# Recognition of an MmpS family protein by a minibinder

The target was an MmpS family membrane protein from Chitinophaga, and the sequence used may represent only one domain. The site lay along the edge and across the face of a set of β-strands, together with their connecting loops.

Target sequence: MKLSQKLLLLSTLLLALFFTACKGKKDDPAPSGHKVKFKAIATAGSKITNTQFGASGGEVTSASNLNVTTWESPEVTYPGNVVSVYLGVGGDGKDANAVLKAQIYVDGVLKKESVTTGTVFIANVIYTF

Starting binder, 82 residues: DEEEAEIVKTKGLSIADMFLQFMLNILMRFKLYLKRAKKDKKDDKDKGKELEEEIEKMRRQLMKMMEEFEEFLEKEKEARKQ

In silico complex, binder last:
């Protein structure tokens, strides 16, 4: 029973992706999921070194040895049965006043943000739909 | 594997697993930071104060992370009560 529900949701997701990939209407509601983008923004001169993002039970992408001041993920469309998404960000601040903002956007809207300061950047963000 | 940036994709991790992996990464960075700070601190009073300030900032960051994770666990517990 649960497997058949997952197959139905997967089929709906594939149809939505196919529909969205074409020259479809803008603002057309996506019945099957959420468009999520993860971002990290740091004070100039600082370094983001590690990121991790994904959904529970789904694909998790981890990046290391990064050397950027700003970072963003590709936009990912998650199925409607996804409960939570996670973002982890690590890095090195330029000085004691350096700021790191770690952000989760859903459908173009900032839904959750974590702000940290200092020479050691550590941030986690969990967003539950 | 030895590129400037390393990207790894993994499947099947829970949010708790992702949190634990990230916490271990942070603890490793903290351990390396302390090792370097002890090496640079040779009874220099100003360096000792600087180290204490950084340790306190890291403690606050860890506390914030634990609060967020606890909120997540409470939401999961509530969802299980159905």
């Amino acid at each position: 029973m649960k497997l058949s529900q997952k197959l139905l949701l997967l089929s709906t997701l594939l149809l939505a992706l196919f529909f969205t990939a074409c020259k479809g209407k803008k603002d057309d509601p996506a019945p099957s999921g959420h468009k999520v983008k993860f971002k990290a923004i740091a004070t100039a001169g600082s370094k983001i070194t590690n990121t991790q993002f994904g959904a529970s039970g789904g694909e998790v992408t981890s990046a290391s040895n990064l050397n950027v001041t700003t970072w963003e993920s590709p936009e990912v469309t998650y199925p409607g049965n996804v409960v939570s998404v996670y973002l982890g960000v690590g890095g090195d601040g330029k000085d004691a006043n350096a700021v790191l903002k770690a952000q989760i956007y859903v459908d173009g809207v900032l839904k959750k943000e974590s702000v940290t300061t200092g020479t050691v950047f550590i941030a986690n963000v969990i967003y539950t739909f | 594997d030895e590129e400037e940036a390393e990207i790894v994709k993994t499947k099947g991790l829970s949010i708790a697993d992702m949190f634990l992996q990230f916490m271990l990464n942070i603890l490793m960075r903290f351990k390396l930071y302390l090792k370097r700070a002890k090496k640079d601190k040779k009874d220099d009073k100003d360096k000792g104060k600087e180290l204490e300030e950084e340790i306190e900032k890291m403690r606050r960051q860890l506390m914030k992370m634990m609060e967020e994770f606890e909120e997540f666990l409470e939401k999961e517990k509530e969802a299980r009560k159905q």

In the starting model, a short binder strand paired with the target's edge at Val60, Ser62 and Ser64. The binder's first helix crossed target Tyr86 and Gly88, and its second lay over target Val120, Ile122 and Ile126. All structures and outcomes here came from prediction and scoring, with nothing measured. Each mutant was made from, and compared with, the best design up to that point, called the incumbent.

## The second helix and the paired strand

The edit K57E replaced a lysine in the binder's second helix that hydrogen-bonded to the backbone of target Ala96. The modelled interface improved, and this mutant became the incumbent. The new glutamate rested against target Val120, while contacts shifted along the first helix, where binder Phe22 left target Asn124 and reached Asn50 and Thr51. The benefit may have come from a resettling of the whole binder.

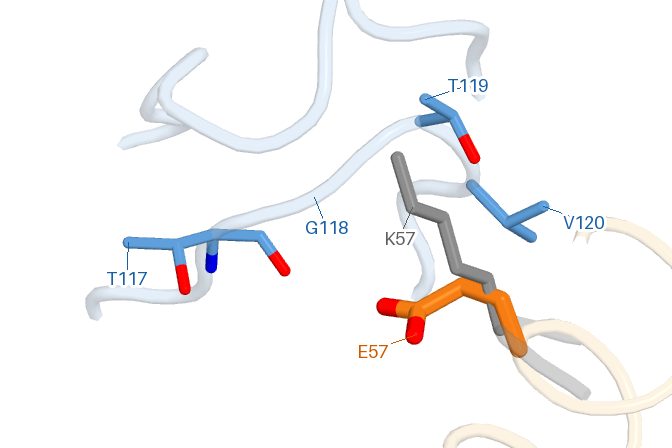
K57E near target Thr119 and Val120, with the old binder laid onto the new pose, the old side chain gray, the new one orange and target residues blue. In every panel, a dashed line is a polar contact in that particular model; the text goes by what most predictions agree on, which may be fewer bonds.

In the binder's strand, E6K reversed the charge of a residue paired through its backbone with target Ser64. The mutant scored above the incumbent and replaced it. Lysine made the same backbone bond, so the contacts did not explain the gain, although longer-range electrostatics may have contributed.

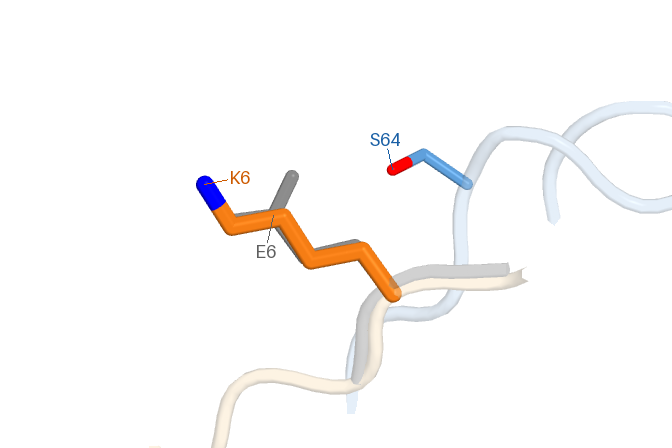
E6K beside target Ser64.

Binder Met65 lay against target Ile122 and Asn124 before M65S shortened it. The edit was predicted to be advantageous and was kept. Serine only grazed those residues, but binder Met23 now met target Ile122, and binder Gln21 bonded to target Gln52. Removing bulk perhaps let the first helix seat itself more closely.

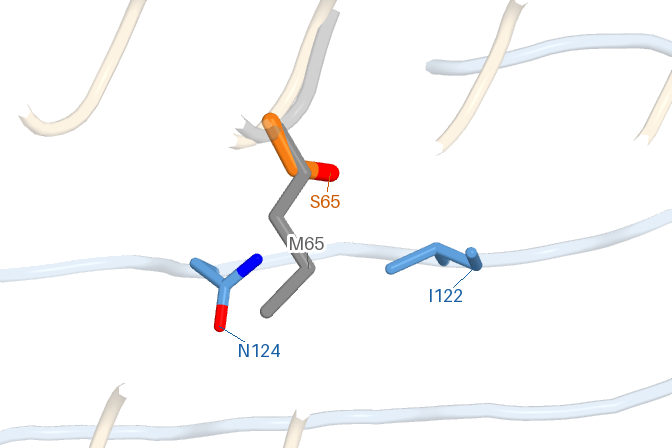
M65S with target Ile122 and Asn124, the old binder superimposed on the new pose.

Its neighbor, binder Lys64, donated a hydrogen bond to target Thr116. With K64D the modelled interaction got weaker, and lysine stayed. Aspartate found no lasting partner, probably because it was too short and could not serve as a donor.

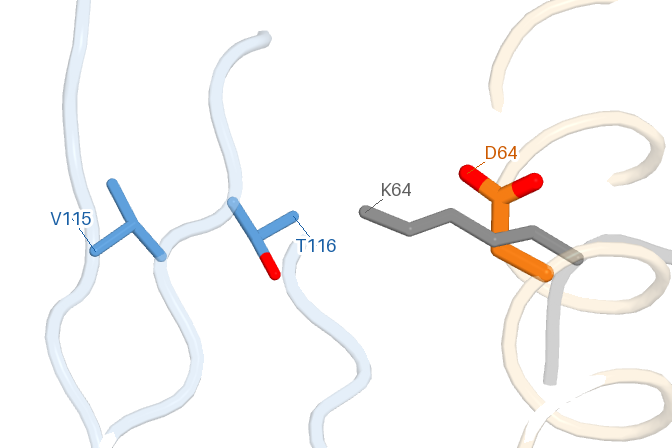
K64D near target Val115 and Thr116.

One mutant combined L13I, E54K, Q61P and K77R. Binder Leu13 bonded to the backbone of target Gly57 and touched Val60, while binder Glu54 skimmed target Thr119 and Val120. Binder Gln61 bonded to the target backbone at Thr117 and Val120 and lay on Val120 and Ile122; binder Lys77 had no regular partner. The combination was inferior by the score and was dropped. Binder Ile13 preserved the loop contacts, Arg77 remained free, and Lys54 gained a bond to the backbone of target Thr119. Proline kept the glutamine's packing but lost its hydrogen bonds and may have distorted the helix, making it a plausible but unproven cause.

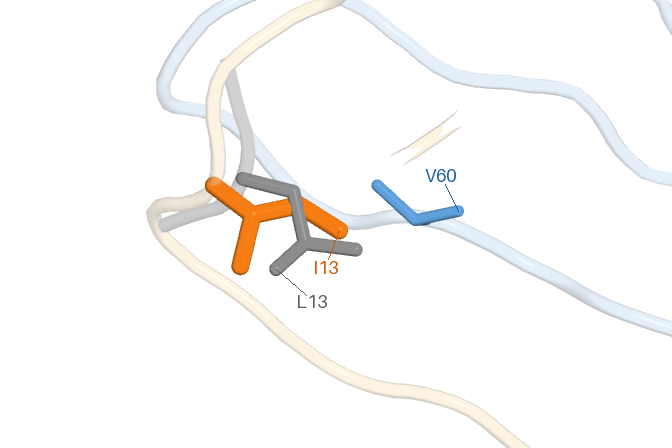
L13I beside target Val60.

## The helices and the loops flanking the strand

Y33K and M58F arrived together. Binder Tyr33 had no persistent contact with the target, whereas binder Met58 lay on target Val120. The pair proved superior by the score and was carried forward. The lysine formed a salt bridge with target Asp92, and the phenylalanine covered both Val120 and Ile122 of the target. Either charge pairing or broader hydrophobic burial could have helped, and their shares could not be separated.

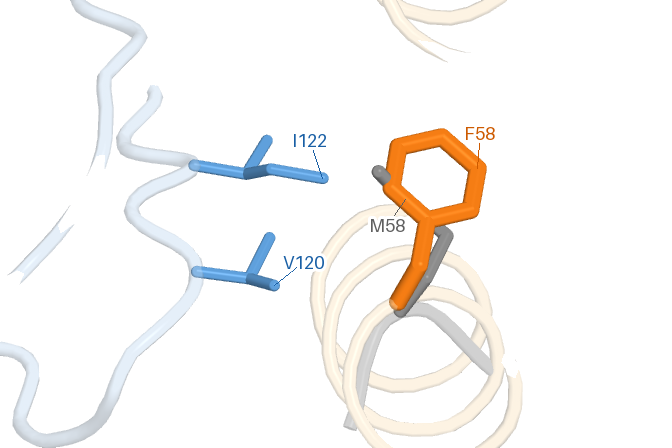
M58F with target Val120 and Ile122.

Another mutant carried L13V, F22L, M23F and R29E. Binder Leu13 held target Gly57 and Val60, and binder Phe22 sat among target Asn50, Thr51, Gln52, Tyr86, Gly88 and Val89. Binder Met23 touched target Ile122, and binder Arg29 lay on target Thr49 and paired with Asp92. The modelled interface deteriorated sharply, and none of the edits was retained. Valine maintained the loop contacts, but leucine reached only target Gly88, the new phenylalanine made no stable contact, and glutamate lost the salt bridge. Poorer coverage of the sheet probably mattered, though no single edit could be blamed.

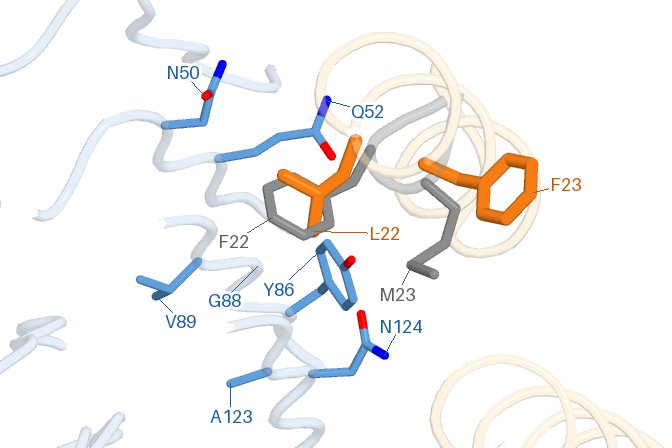
F22L and M23F among target Asn50, Gln52, Tyr86, Gly88, Val89 and Asn124.

Near the binder's N-terminus, E4P and A5P replaced a glutamate bonded through its backbone to target Asn65 and an alanine that brushed target Ser64 through Leu66. Both prolines were predicted to be tolerated, leaving the incumbent in place. They reproduced the earlier local contacts, which suggested that this loop asked little of its side chains.

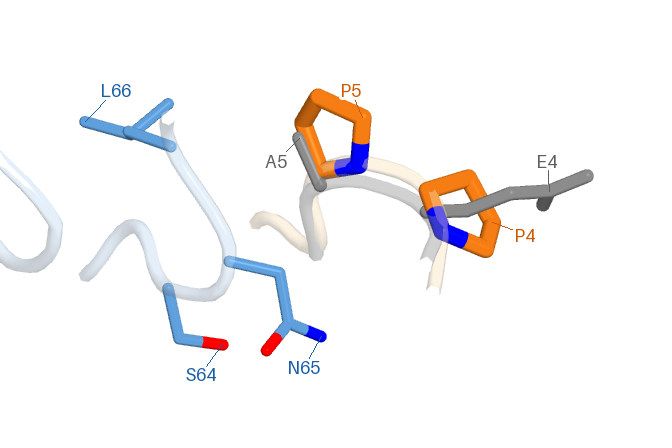
E4P and A5P alongside target Ser64, Asn65 and Leu66.

## The sheet face and its edge

F19H altered a binder ring that rested on target Tyr86 and Asn124. The mutant scored below the incumbent and was set aside. Histidine touched the same residues, although the backbone of binder Phe22 lost its bond to target Gln52. That bond also vanished in the tolerated proline mutant, so the smaller, more polar ring was the likelier explanation.

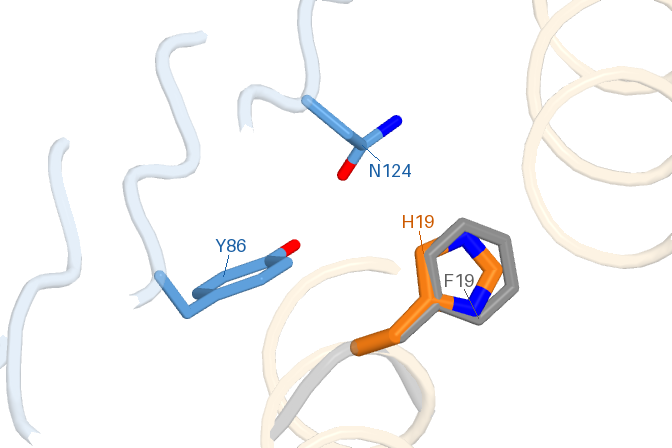
F19H against target Tyr86 and Asn124.

M18Q and F19I changed that same phenylalanine along with binder Met18, which nestled among target Gly54, Ala55, Val60 and Tyr86. The modelled interaction got much weaker, and the pair was discarded. Glutamine retained packing only with target Val60, alongside a backbone bond to Gln52, and isoleucine retained only target Tyr86. Binder Gly12 and Leu13 also lost their hold on the target's edge. Together, the original side chains may have braced the junction between strand and helix.

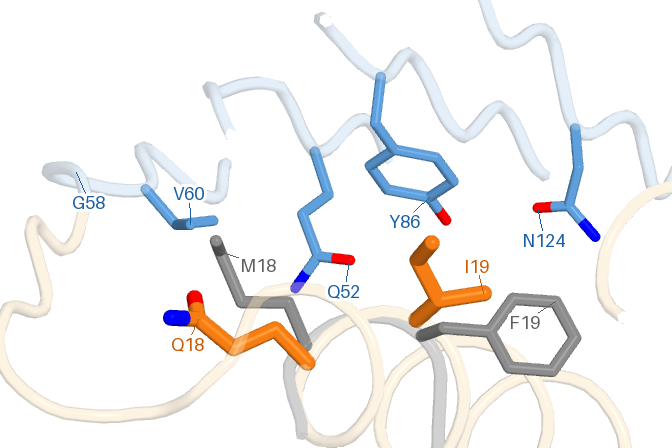
M18Q and F19I near target Gln52, Val60, Tyr86 and Asn124, with the old binder overlaid on the new pose.

L13H and K33M replaced the binder leucine beside target Gly57 and Val60 and the lysine paired with target Asp92. This combination was predicted to be damaging and was not kept. Histidine preserved the loop contacts, while methionine scarcely reached the aspartate. The missing salt bridge, a more polar neighbor for target Val60, or both could have been responsible.

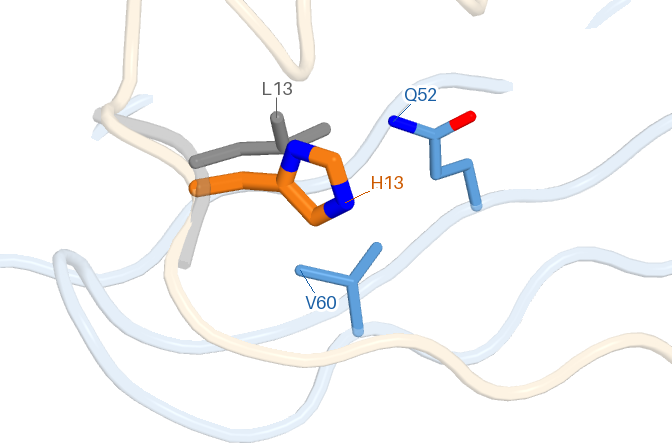
L13H near target Gln52 and Val60.

The edit K9R exchanged one basic residue for another where the binder's strand leaned on target Thr61. The score was essentially unchanged, and the incumbent stood. Arginine leaned on the same threonine, presumably because either long side chain could supply that contact.

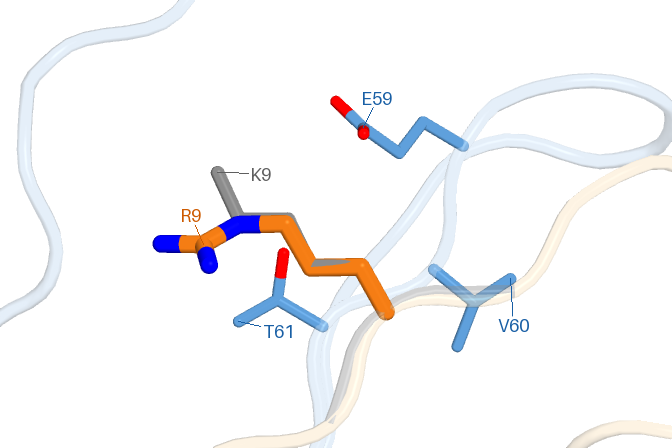
K9R beside target Glu59, Val60 and Thr61.

R29W removed the binder arginine that touched target Thr49 and paired with Asp92, close to the like charge of target Lys47. The mutant scored about level with the incumbent and was not adopted. Tryptophan spread over target Thr49, Gly91, Asp92 and Val120. Added packing and relief from repulsion may have offset the lost salt bridge.

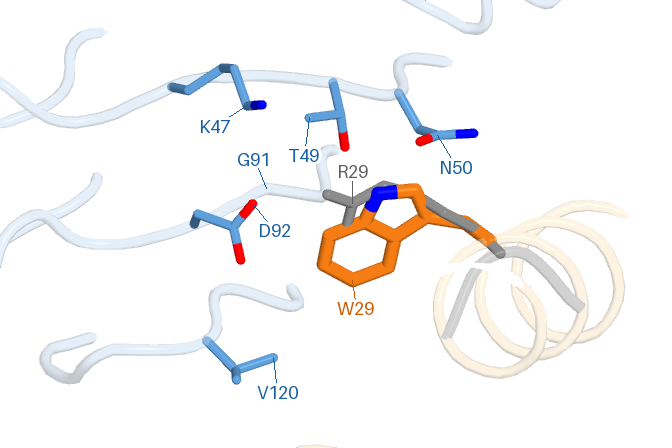
R29W among target Lys47, Thr49, Gly91, Asp92 and Val120.

F22Y added a hydroxyl to the binder ring seated over target Gly88, amid Asn50 through Gln52, Tyr86 and Val89. The result was far inferior by the score, so phenylalanine remained. Tyrosine bonded to the backbone of target Val89 but no longer touched Asn50, Thr51 or Tyr86, and binder Ile15 and Phe19 lost contacts too. Glycine leaves a shallow hollow on a sheet that suits a flat ring, and accommodating the hydroxyl probably disturbed this fit.

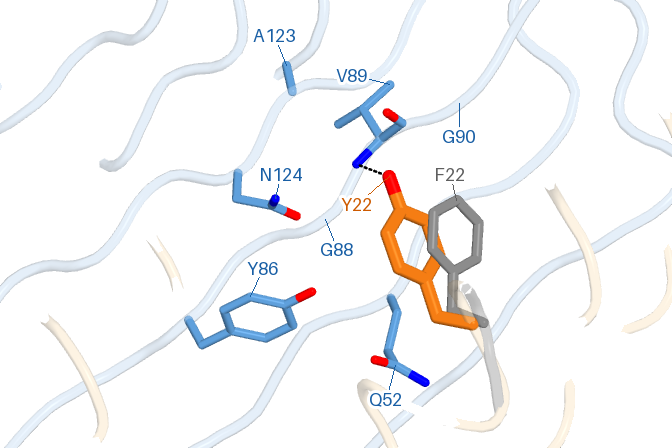
F22Y near target Gln52, Tyr86, Gly88 and Val89, with the old binder laid onto the new pose.

## The rim and center of the site

E57K returned lysine to the binder position where glutamate lay against target Val120. The reversal was predicted to be severely damaging and was rejected. Lysine left that valine and made only a glancing approach to target Ala96. This reinforced the earlier preference for glutamate, although the contacts alone did not account for so large a penalty.

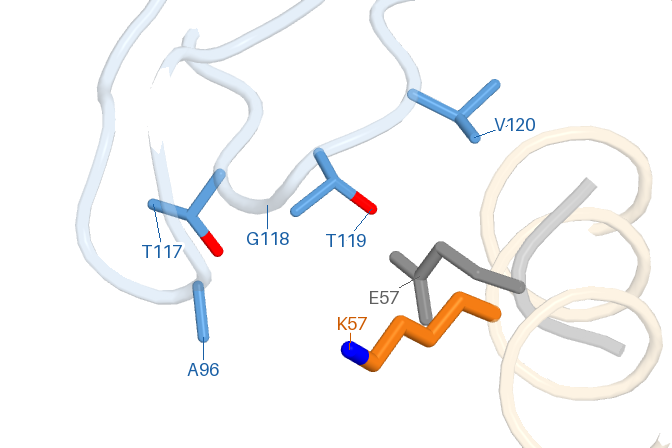
E57K with target Ala96, Thr119 and Val120.

L13P placed proline in the binder's loop, where leucine bonded to the backbone of target Gly57 and touched Val60. The modelled interface deteriorated, and leucine was retained. Both contacts survived and so offered no explanation; the constrained proline backbone may have suited the turn into the helix less well.

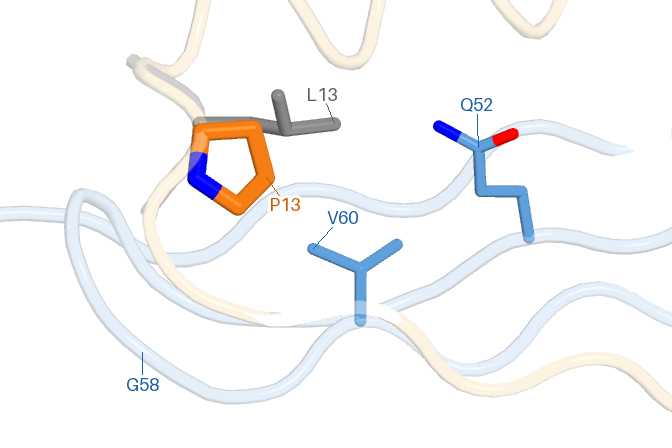
L13P near target Gln52, Gly58 and Val60.

A5P, K11R, I26V and L62M were introduced at once. Binder Ala5 lightly touched target Ser64 through Leu66, binder Lys11 skirted target Gly58 and Glu59, and binder Leu62 just reached target Ile122. Binder Ile26 lay against target Asn50, Gly90 and Ile122. The modelled interaction got stronger, and this mutant became the incumbent. Proline and arginine stayed peripheral, valine kept only target Ile122, and methionine now settled onto that same residue. A better fit around it was a reasonable inference, but the gain belonged to the set as a whole.

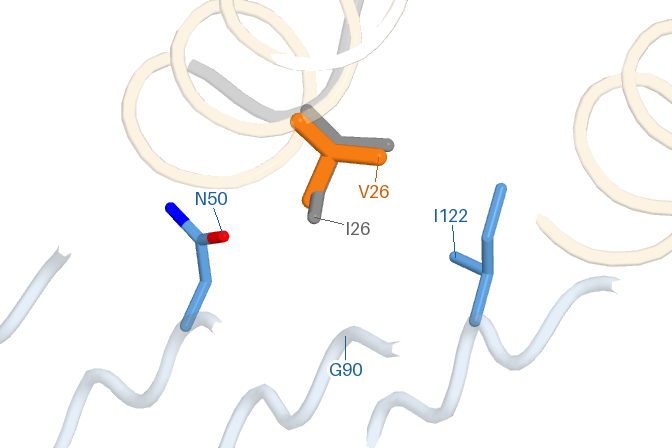
I26V with target Asn50, Gly90 and Ile122.

E3D shortened a binder glutamate that hardly met target Asn65. The edit was predicted to be tolerated, with no clear gain, and was not carried forward. Aspartate sat more closely against the asparagine, but this outlying contact apparently added little.

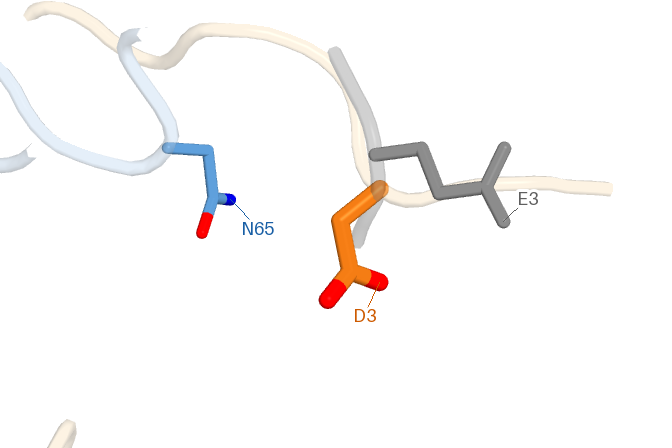
E3D beside target Asn65.

F22Y was then made in the newer incumbent, whose Phe22 still contacted target Asn50 through Gln52, Tyr86, Gly88 and Val89. It scored far below the incumbent and was discarded. Tyrosine stayed on target Gly88 and Val89 but shifted toward Ile122 and Asn124, bonding to the target backbone at Val89, Gly90 and Ala123. In both backgrounds, new hydrogen bonding seemed unable to repay the loss of the ring's original seat.

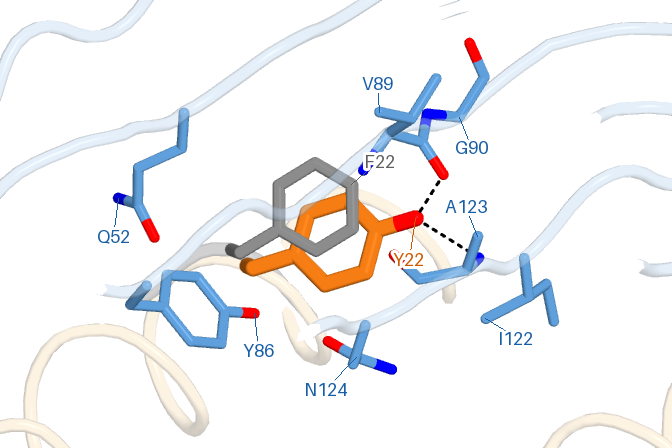
F22Y among target Gln52, Tyr86, Val89, Gly90, Ile122, Ala123 and Asn124.

## The interface as a whole

The best design carried A5P, E6K, K11R, I26V, Y33K, K57E, M58F, L62M and M65S. It scored far above the starting binder, and its interface was predicted with confidence.

Best design: DEEEPKIVKTRGLSIADMFLQFMLNVLMRFKLKLKRAKKDKKDDKDKGKELEEEIEEFRRQMMKSMEEFEEFLEKEKEARKQ

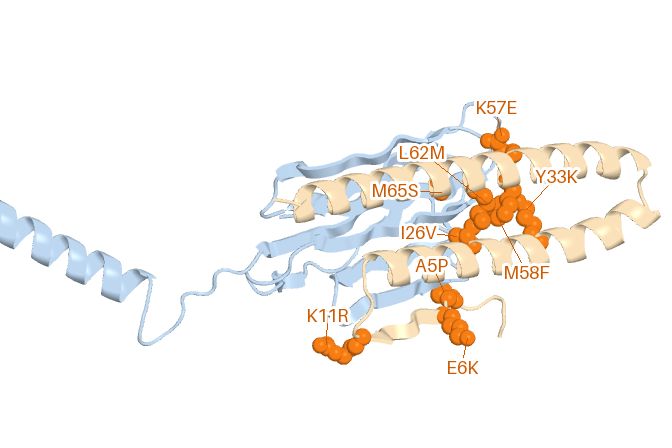
The final complex, with the target pale blue, the binder pale orange and side chains that differ from the start shown as orange spheres.

The predictions favored a binder that extended the target's sheet and covered its face. Binder residues 6, 8, 10, 12 and 13 supplied backbone pairing along target Gly57 through Ser64, with lysine preferred to glutamate at position 6 and leucine to proline at 13. In the first helix, the favored side chains were nonpolar: Phe22 over target Gly88, supported by binder Met18 and Phe19. Binder Phe58 and Met62 covered the target's Val120 and Ile122 patch, and binder Lys33 paired with target Asp92, although each entered alongside other edits. Elsewhere, the second helix did best with polar residues: Glu57, a small Ser65, and the hydrogen-bond donor Lys64 facing target Thr116, probably aided by binder Gln61.

The binder's N-terminal loop tolerated the changes tried, as did position 9 with arginine and position 29 with tryptophan. The predictions argued most strongly against tyrosine at binder position 22, lysine at 57, and combinations that thinned the first helix's hydrophobic contacts. They also disfavored histidine at 19 and aspartate at 64. At the center of this site, they preferred a well-seated nonpolar ring to additional hydrogen bonds.